# Mutating a minibinder against an actinomycete NAD(P)H-binding protein

The binder covers a largely hydrophobic surface on an NAD(P)H-binding protein from Actinomycetes: the N-terminal segment, the strand that follows it, and the faces of neighbouring helices. All structures and binding outcomes here are predictions, with no affinity measurements behind them.

Target sequence: MDALAGRSIPVALMSSINVTRGSGAYANLMNWKRRGERILRASGAPLTIIRPGWFGSNEPRAILQQGDVQEYGSVAIEHVAQALIAGLEHPGYTVELFSGPGAPVADWGSAFGALRMDVPRALDGFADPATLPEASEPEPVRTALTRARALDRRDRRPST

Starting binder, 81 residues: SFDDDSIYVAYIDKDANLVVINADTGKTSKKPIDELKDELDDSDVLVSSKDNSVAYMPLFGGRLLAFRLKSGGEIEYEILH

Computed backbone of the complex, before any changes:
């Protein structure tokens, strides 16, 4: 079965904090979430990635961070939903999400606008620490990256 | 088909179905994804699309799920390797 024809559409992906970390009880899951992020970025789809902390906060304010620097923290599920919806309208970001004290975010456009955008089609989020190089990813991941880049090239206009 | 004015939630459930929910109406479509039987997967995406558009979802194991929602709620998909 061939890939379905059509132009890729905006996506807001829910990932997780700690996807750039290679150790701990959840390392296998986090590695596969990072790989999914890499593959989806390579597809060229308009994309924002939300990396929530642990569900269970009742704190009123969504806290947006970049670089996977906060290893521990919790988030209200309502903030995750809000960030994903806003992310459909604000492609190009990779964002860790927690909840904390303070006034609720009133303007998600301004909140995203204060952040750094990813380089288009980059392997990783703009502020991410160095992780496993592409050449060291498992063969299925390297193959998927090649396929995603081929989809991206197909969707872009050829030069004349 | 996806509606331009709607937000959709898509995920793989525990029975290896692709579930697509119109977040505005609650209308739900399901499609068994036989290739994912007996696998764990917790990828979720939100999409907003026009008719005949394709959404992508990363899957466990380095795969990419391409899918669309047809009029009448039918889902078409392909797993890309």
């Amino acid at each position: 079965m061939d890939a379905l024809a059509g132009r890729s559409i905006p996506v807001a992906l829910m990932s997780s904090i700690n996807v750039t970390r290679g150790s701990g009880a959840y390392a296998n899951l986090m590695n596969w979430k990072r790989r999914g992020e890499r593959i989806l970025r390579a597809s060229g789809a308009p994309l924002t990635i939300i990396r929530p902390g642990w569900f269970g906060s009742n704190e009123p304010r969504a806290i947006l961070q970049q670089g996977d620097v906060q290893e521990y923290g919790s988030v209200a599920i309502e903030h995750v939903a809000q960030a994903l919806i806003a992310g459909l309208e604000h492609p190009g970001y990779t964002v860790e999400l927690f909840s904390g004290p303070g006034a609720p975010v009133a303007d998600w456009g301004s909140a995203f606008g204060a952040l750094r955008m990813d380089v288009p089609r980059a392997l990783d989020g703009f502020a991410d620490p160095a992780t496993l190089p592409e050449a060291s990813e498992p063969e299925p991941v390297r193959t998927a990256l090649t396929r995603a880049r081929a989809l991206d090239r197909r969707d872009r206009r050829p030069s004349t | 088909s996806f509606d331009d004015d709607s937000i959709y939630v898509a995920y793989i459930d525990k029975d290896a179905n692709l579930v697509v929910i119109n977040a505005d109406t609650g209308k739900t479509s399901k499609k068994p994804i036989d290739e994912l039987k007996d696998e764990l997967d917790d990828s979720d995406v939100l999409v907003s699309s026009k008719d005949n558009s394709v959404a992508y979802m990363p899957l466990f194991g380095g795969r990419l799920l391409a899918f669309r929602l047809k009029s009448g709620g039918e889902i078409e998909y392909e797993i890309l390797h």

The starting binder's fourth strand hydrogen-bonds to the backbone of the target strand spanning I9 to M14, while its fifth and sixth strands reach target L4, I39, L40 and L151. Mutations are always in the binder. Each design is built on and compared with the current lead, initially the starting binder.

## Design 1: E78D

Binder E78, on the seventh strand, rests against target M1. Shortening it leaves predicted affinity about the same, and the mutation is not kept. D78 only grazes target D2, A3 and L4, suggesting that the M1 contact matters little. Elsewhere, binder D42 loses its salt bridge to target K33.

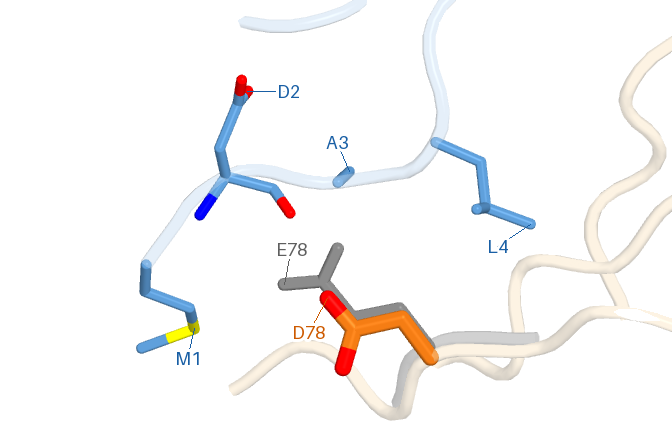
E78D near target M1, D2, A3 and L4, with the old side chain gray, the new one orange and target residues blue. Here and below, any dashes link polar atoms that lie close in one sampled model; the discussion ignores those that don't recur across predictions.

## Design 2: Y56W+A66K

Binder Y56, on the fifth strand, lies against target S8 and L151; A66, on the sixth, brushes target L4. Predicted binding is weaker, so both mutations are dropped. W56 just reaches target L40, K66 finds no lasting partner, and several contacts with the target's N-terminus disappear. The larger ring may fit the tyrosine's site poorly, though lysine could also be responsible.

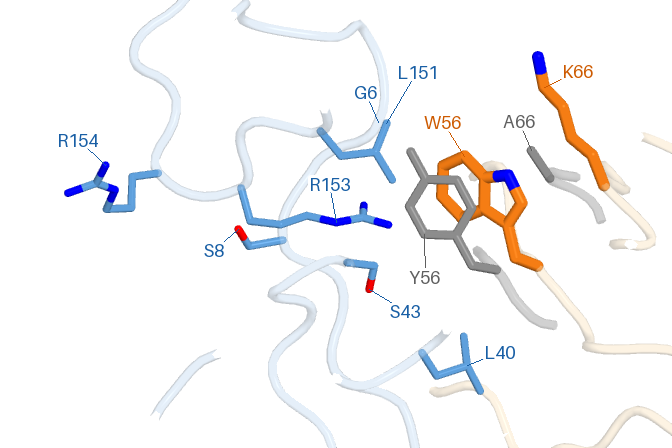
Y56W+A66K with target S8, L40, L151 and nearby residues.

## Design 3: E78F

An aromatic ring replaces binder E78 beside target M1. The design ranks about level with the current lead, which stays. F78 keeps the M1 contact, so this position apparently needs no negative charge and gains little from hydrophobic bulk.

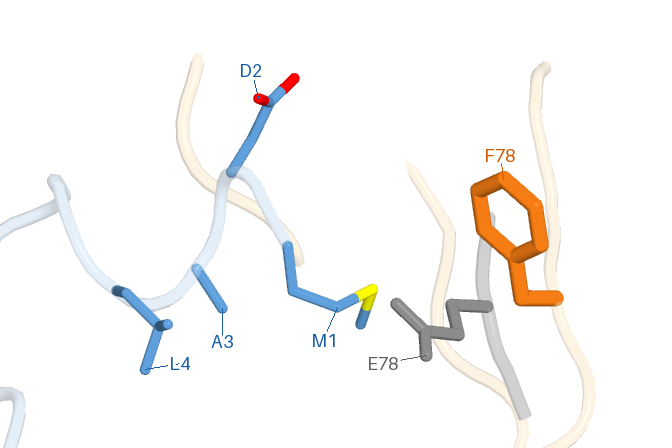
E78F beside target residues M1 to L4.

## Design 4: L64V+E78K

Binder L64, on the sixth strand, meets target helix residue I39, while E78 meets target M1. Predicted affinity is far lower, and the pair is discarded. The binder cannot be placed reliably. Valine may be too short to reach I39, but the charge reversal is not tested separately.

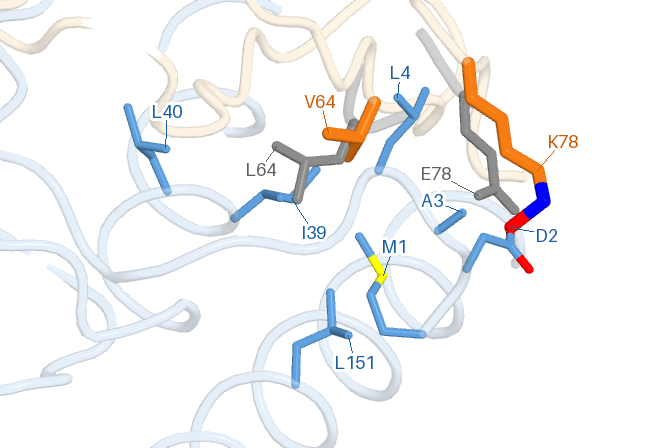
L64V+E78K with target M1, L4, I39, L40 and their neighbours.

## Design 5: G61K+G62A

These binder loop glycines make only glancing contacts: both with target W32 and P140, and G62 also with I39, V141 and A144. The modelled interaction gets stronger, and this design becomes the current lead. A62 settles against target P140 and V141, while K61 skims W32. A methyl group filling a small nonpolar gap is a plausible reason, as is a stiffer loop; neither mutation can be credited alone.

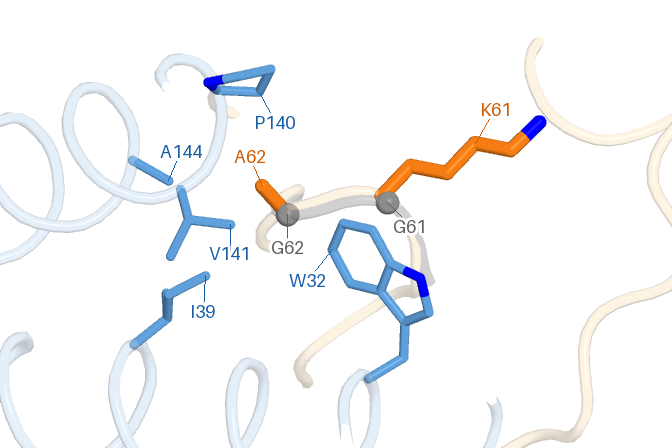
G61K+G62A among target W32, I39, P140, V141 and A144.

## Design 6: I7F+L46D

Binder I7, on the first strand, contacts target I85 and L88; L46, on the fourth, sits against target V11. The pair is predicted to diminish binding sharply and is rejected. No dependable binding pose emerges. Burying aspartate against a hydrophobic strand is probably costly, and phenylalanine may also crowd the helix.

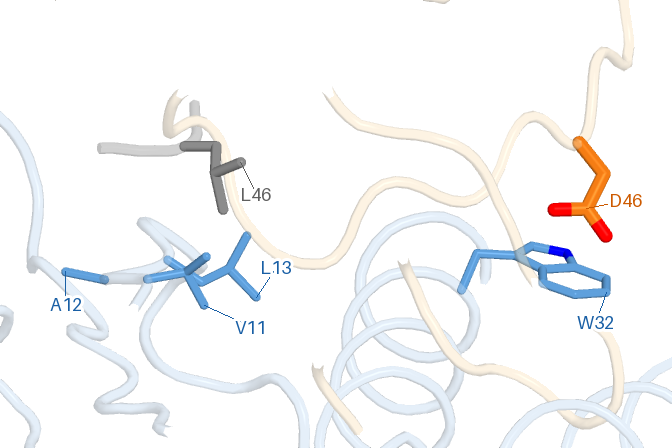
L46D, overlaid on the earlier design's pose, with target V11, A12, L13 and W32.

## Design 7: K50Y+E78D

Binder loop residue K50 lightly touches target I9, and E78 now only brushes target M1 and L4. Predicted binding is essentially unchanged, so neither mutation carries forward. Y50 leans on target I9 and D78 on M1, a reminder that closer contact need not bring a predicted gain.

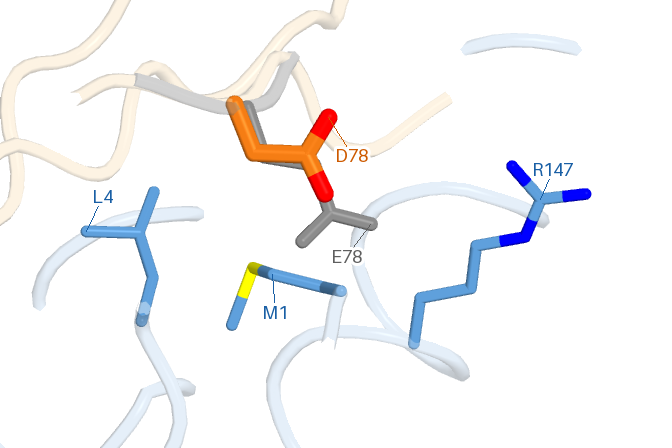
E78D with target M1, L4 and R147.

## Design 8: D42F+S49R

Binder loop residue D42 forms a salt bridge with target K33, and S49, on the fourth strand, grazes target I9, P10 and L88. This design ranks better and takes over as the current lead. R49 forms a salt bridge with target E89, while F42 has no consistent partner. Arginine's reach to the acidic helix residue is the likelier explanation, although the mutations are not separated.

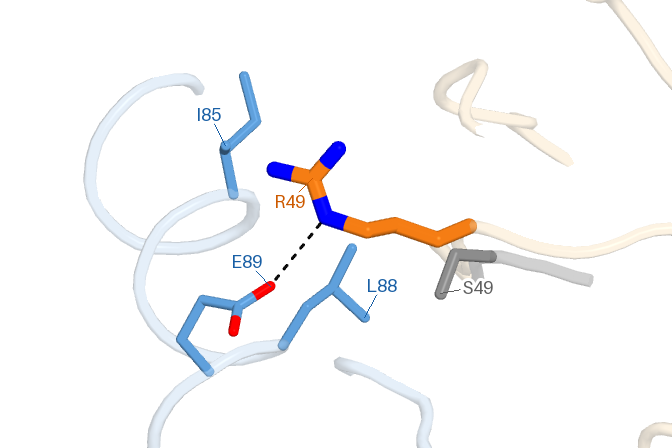
S49R beside target I85, L88 and E89.

## Design 9: A66I+E78P

Binder A66 makes slight contact with target L4, and E78 lies against target M1. The modelled interaction gets much weaker, leaving the current lead in place. The binder's position becomes uncertain. Proline removes a backbone hydrogen-bond donor and may disrupt the seventh strand; alternatively, position 66 may lack room for anything much larger than alanine.

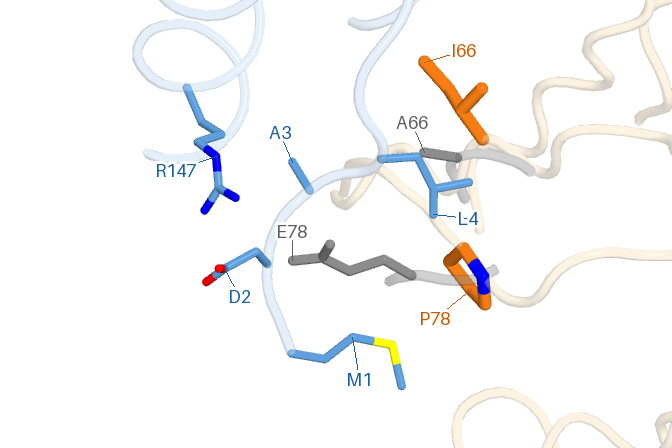
A66I+E78P, overlaid on the earlier design's pose, with target M1 to L4 and R147.

## Design 10: L46D+Y56W

In the current lead, binder L46 contacts target V11 and L13. Binder Y56 touches target S8 and L151 and hydrogen-bonds to R154 and D155. Predicted binding is far weaker, and both mutations are set aside. No reliable arrangement is found. Aspartate removes a nonpolar contact and tryptophan removes the tyrosine hydroxyl, so either could contribute.

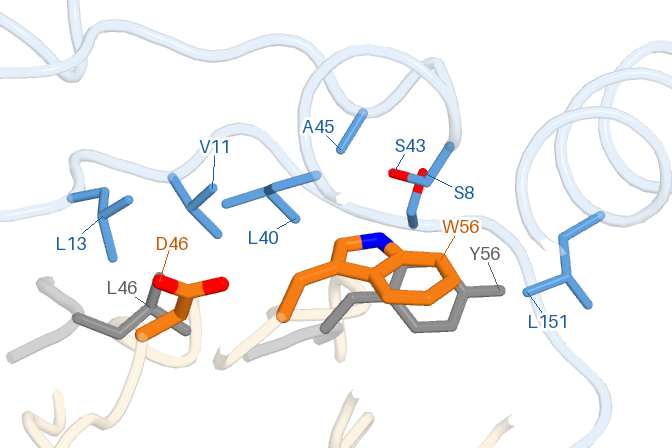
L46D+Y56W, overlaid on the earlier design's pose, with target S8, V11, L13, L151 and nearby residues.

## Design 11: A62E+L64M

Binder A62 sits against target P140 and V141, and L64 against target I39. The design ranks far worse and is not retained. E62 keeps alanine's partners and adds target W32, and M64 still meets I39, but binder L80 loses target L151 and binder Y56 its bond to target D155. A carboxylate in nonpolar surroundings may be the problem, or position 64 may need leucine's shape.

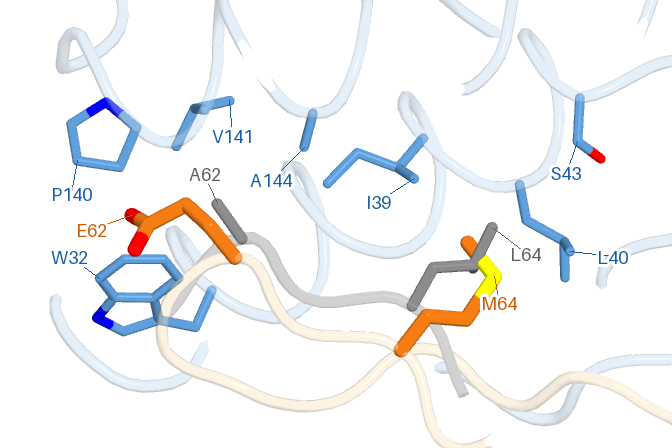
A62E+L64M with target W32, I39, P140, V141 and their neighbours.

## Design 12: S48F

Binder S48, on the fourth strand, is loosely in touch with target I9, P10, V11 and L88. Predicted affinity is higher, making this the current lead. F48 presses against target I9, as does binder A55, and binder V54 gains a backbone hydrogen bond with target R7. This single mutation earns the credit, probably by covering hydrophobic surface that serine leaves open.

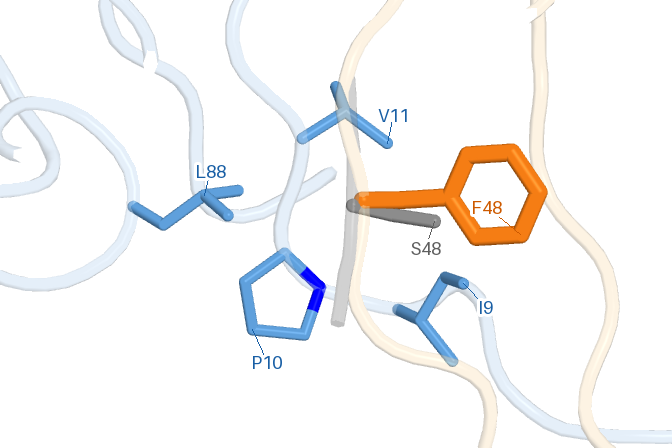
S48F with target I9, P10, V11 and L88.

## Design 13: S53H+F67I

Binder loop residue S53 hydrogen-bonds to the backbone of target R7; F67, on the sixth strand, hardly reaches target L4. Together the mutations are predicted to boost binding, and both enter the current lead. H53 keeps the hydrogen bond and adds contact with target R7 and I9, whereas I67 makes no persistent target contact. Histidine plausibly helps by combining a polar group with a flat ring, though an indirect effect of I67 remains possible.

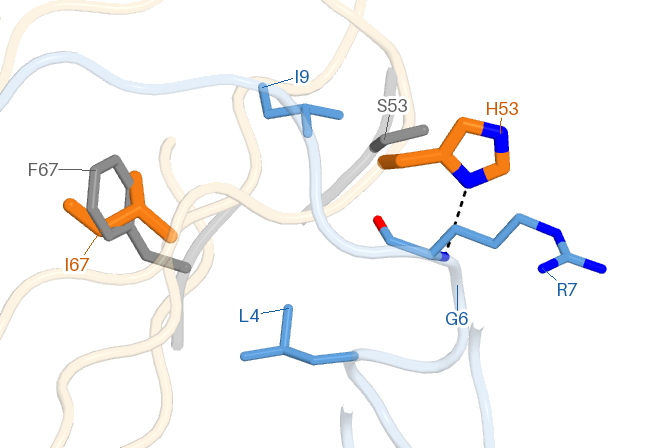
S53H+F67I with target L4, G6, R7 and I9.

## Design 14: L46Y+V54W

Binder L46 contacts target V11. Binder V54, on the fifth strand, touches target L4 and pairs with the backbone of R7 and I9. Predicted affinity is much lower, so the current lead stands. Y46 shifts to target L13 and W54 to A3, while binder positions 53, 54 and 68 lose hydrogen bonds to the target's N-terminal loop. The large rings probably disturb this close fit.

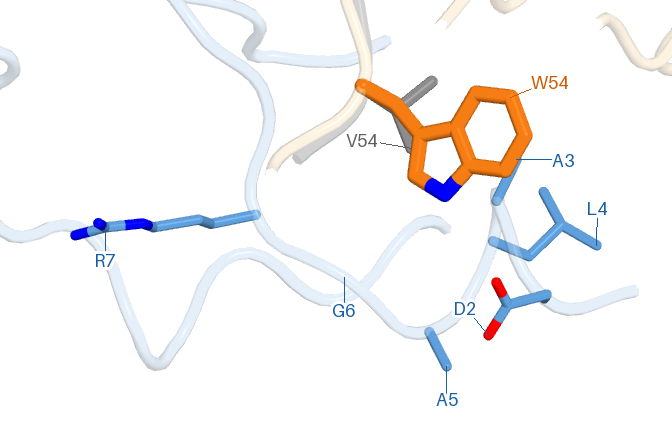
V54W beside target residues D2 to R7.

## Design 15: D44S+E76D

Binder loop residue D44 touches target L13 and forms a salt bridge with K33; E76, on the seventh strand, contacts target L4. The modelled interaction is about as strong as before, and the pair is not adopted. S44 gives up the salt bridge, D76 keeps its contact, and binder F42 and K61 move against target W32. The bridge seems dispensable, or these new contacts compensate.

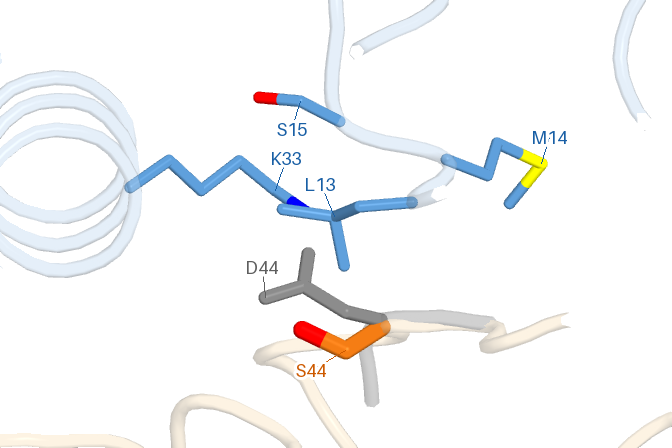
D44S with target L13, M14, S15 and K33.

## Design 16: I7A+L46Q

Binder I7 rests on target L88, and L46 on target V11. Predicted binding is much weaker, and the mutations are abandoned. The binder adopts a different pose, with A7 scarcely reaching L88 and Q46 lacking a stable partner. Losing both hydrophobic anchors likely lets it slip.

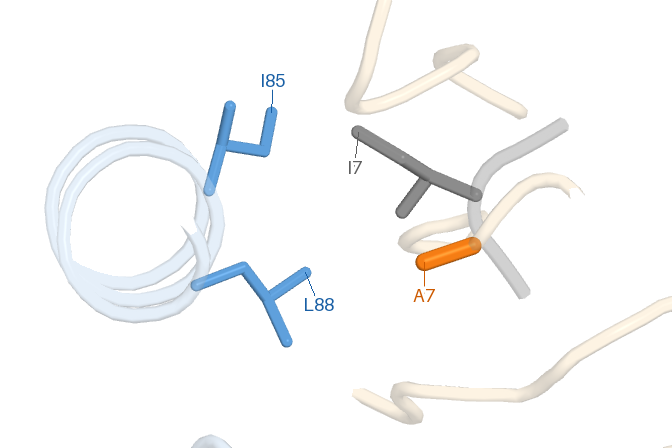
I7A beside target I85 and L88.

## Design 17: D44E+P58L

Binder D44 contacts target L13 and K33, while P58, on the fifth strand, nestles among target L13, G36 and L40. This pair ranks far worse and is not carried forward. E44 loses the K33 salt bridge, and L58 contacts G36 and I39 instead of L13 and L40. Because design 15 tolerates losing that bridge, suspicion falls on leucine being too large for proline's niche.

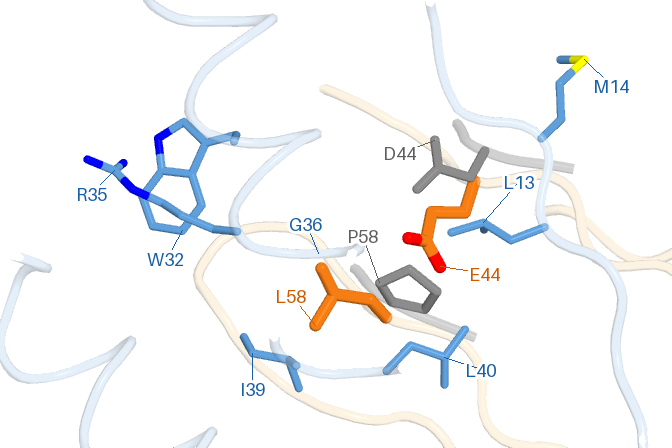
D44E+P58L with target L13, G36, I39, L40 and nearby residues.

## The resulting binder

Design 13 is the best overall, carrying D42F, S48F, S49R, S53H, G61K, G62A and F67I. Its predicted binding is far stronger than the starting binder's, and its interface is modelled with confidence. In this model, binder F42 lies against target L29 and K33.

Final sequence: SFDDDSIYVAYIDKDANLVVINADTGKTSKKPIDELKDELDFSDVLVFRKDNHVAYMPLFKARLLAIRLKSGGEIEYEILH

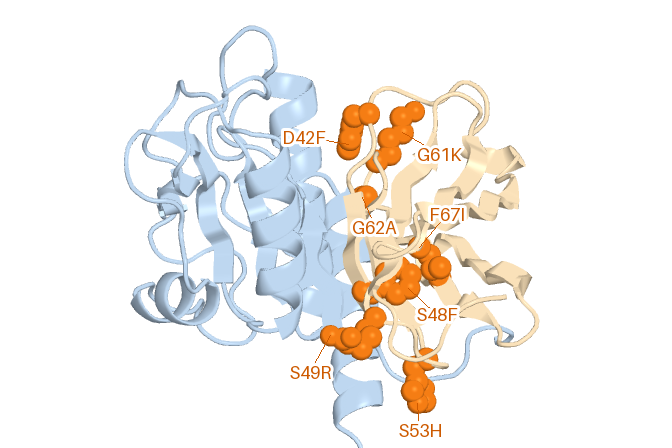
The final complex, with the target pale blue, the binder pale orange and side chains that differ from the start as orange spheres.

## What this target wants

The predictions favor backbone pairing between binder V45, V47 and V54 and the target's R7 to M14 stretch, supported by well-fitted nonpolar side chains. On the binder, these include I7 against target L88, L46 against V11, P58 beside G36 and L64 against I39, with Y56 reaching L151. The clearest predicted gain comes from an aromatic ring at position 48, over target I9. Alanine at 62, histidine at 53 and arginine at 49, facing target E89, are also favored, each as part of a pair.

The predictions argue against charged, polar or oversized replacements for binder L46, extra bulk at 54, 56, 58 or 66, an acid at 62, and changes to I7 or L64. All these warnings rest on double mutations. Binder position 78 accepts aspartate or phenylalanine without predicted benefit, but lysine and proline there appear only in designs that rank far worse.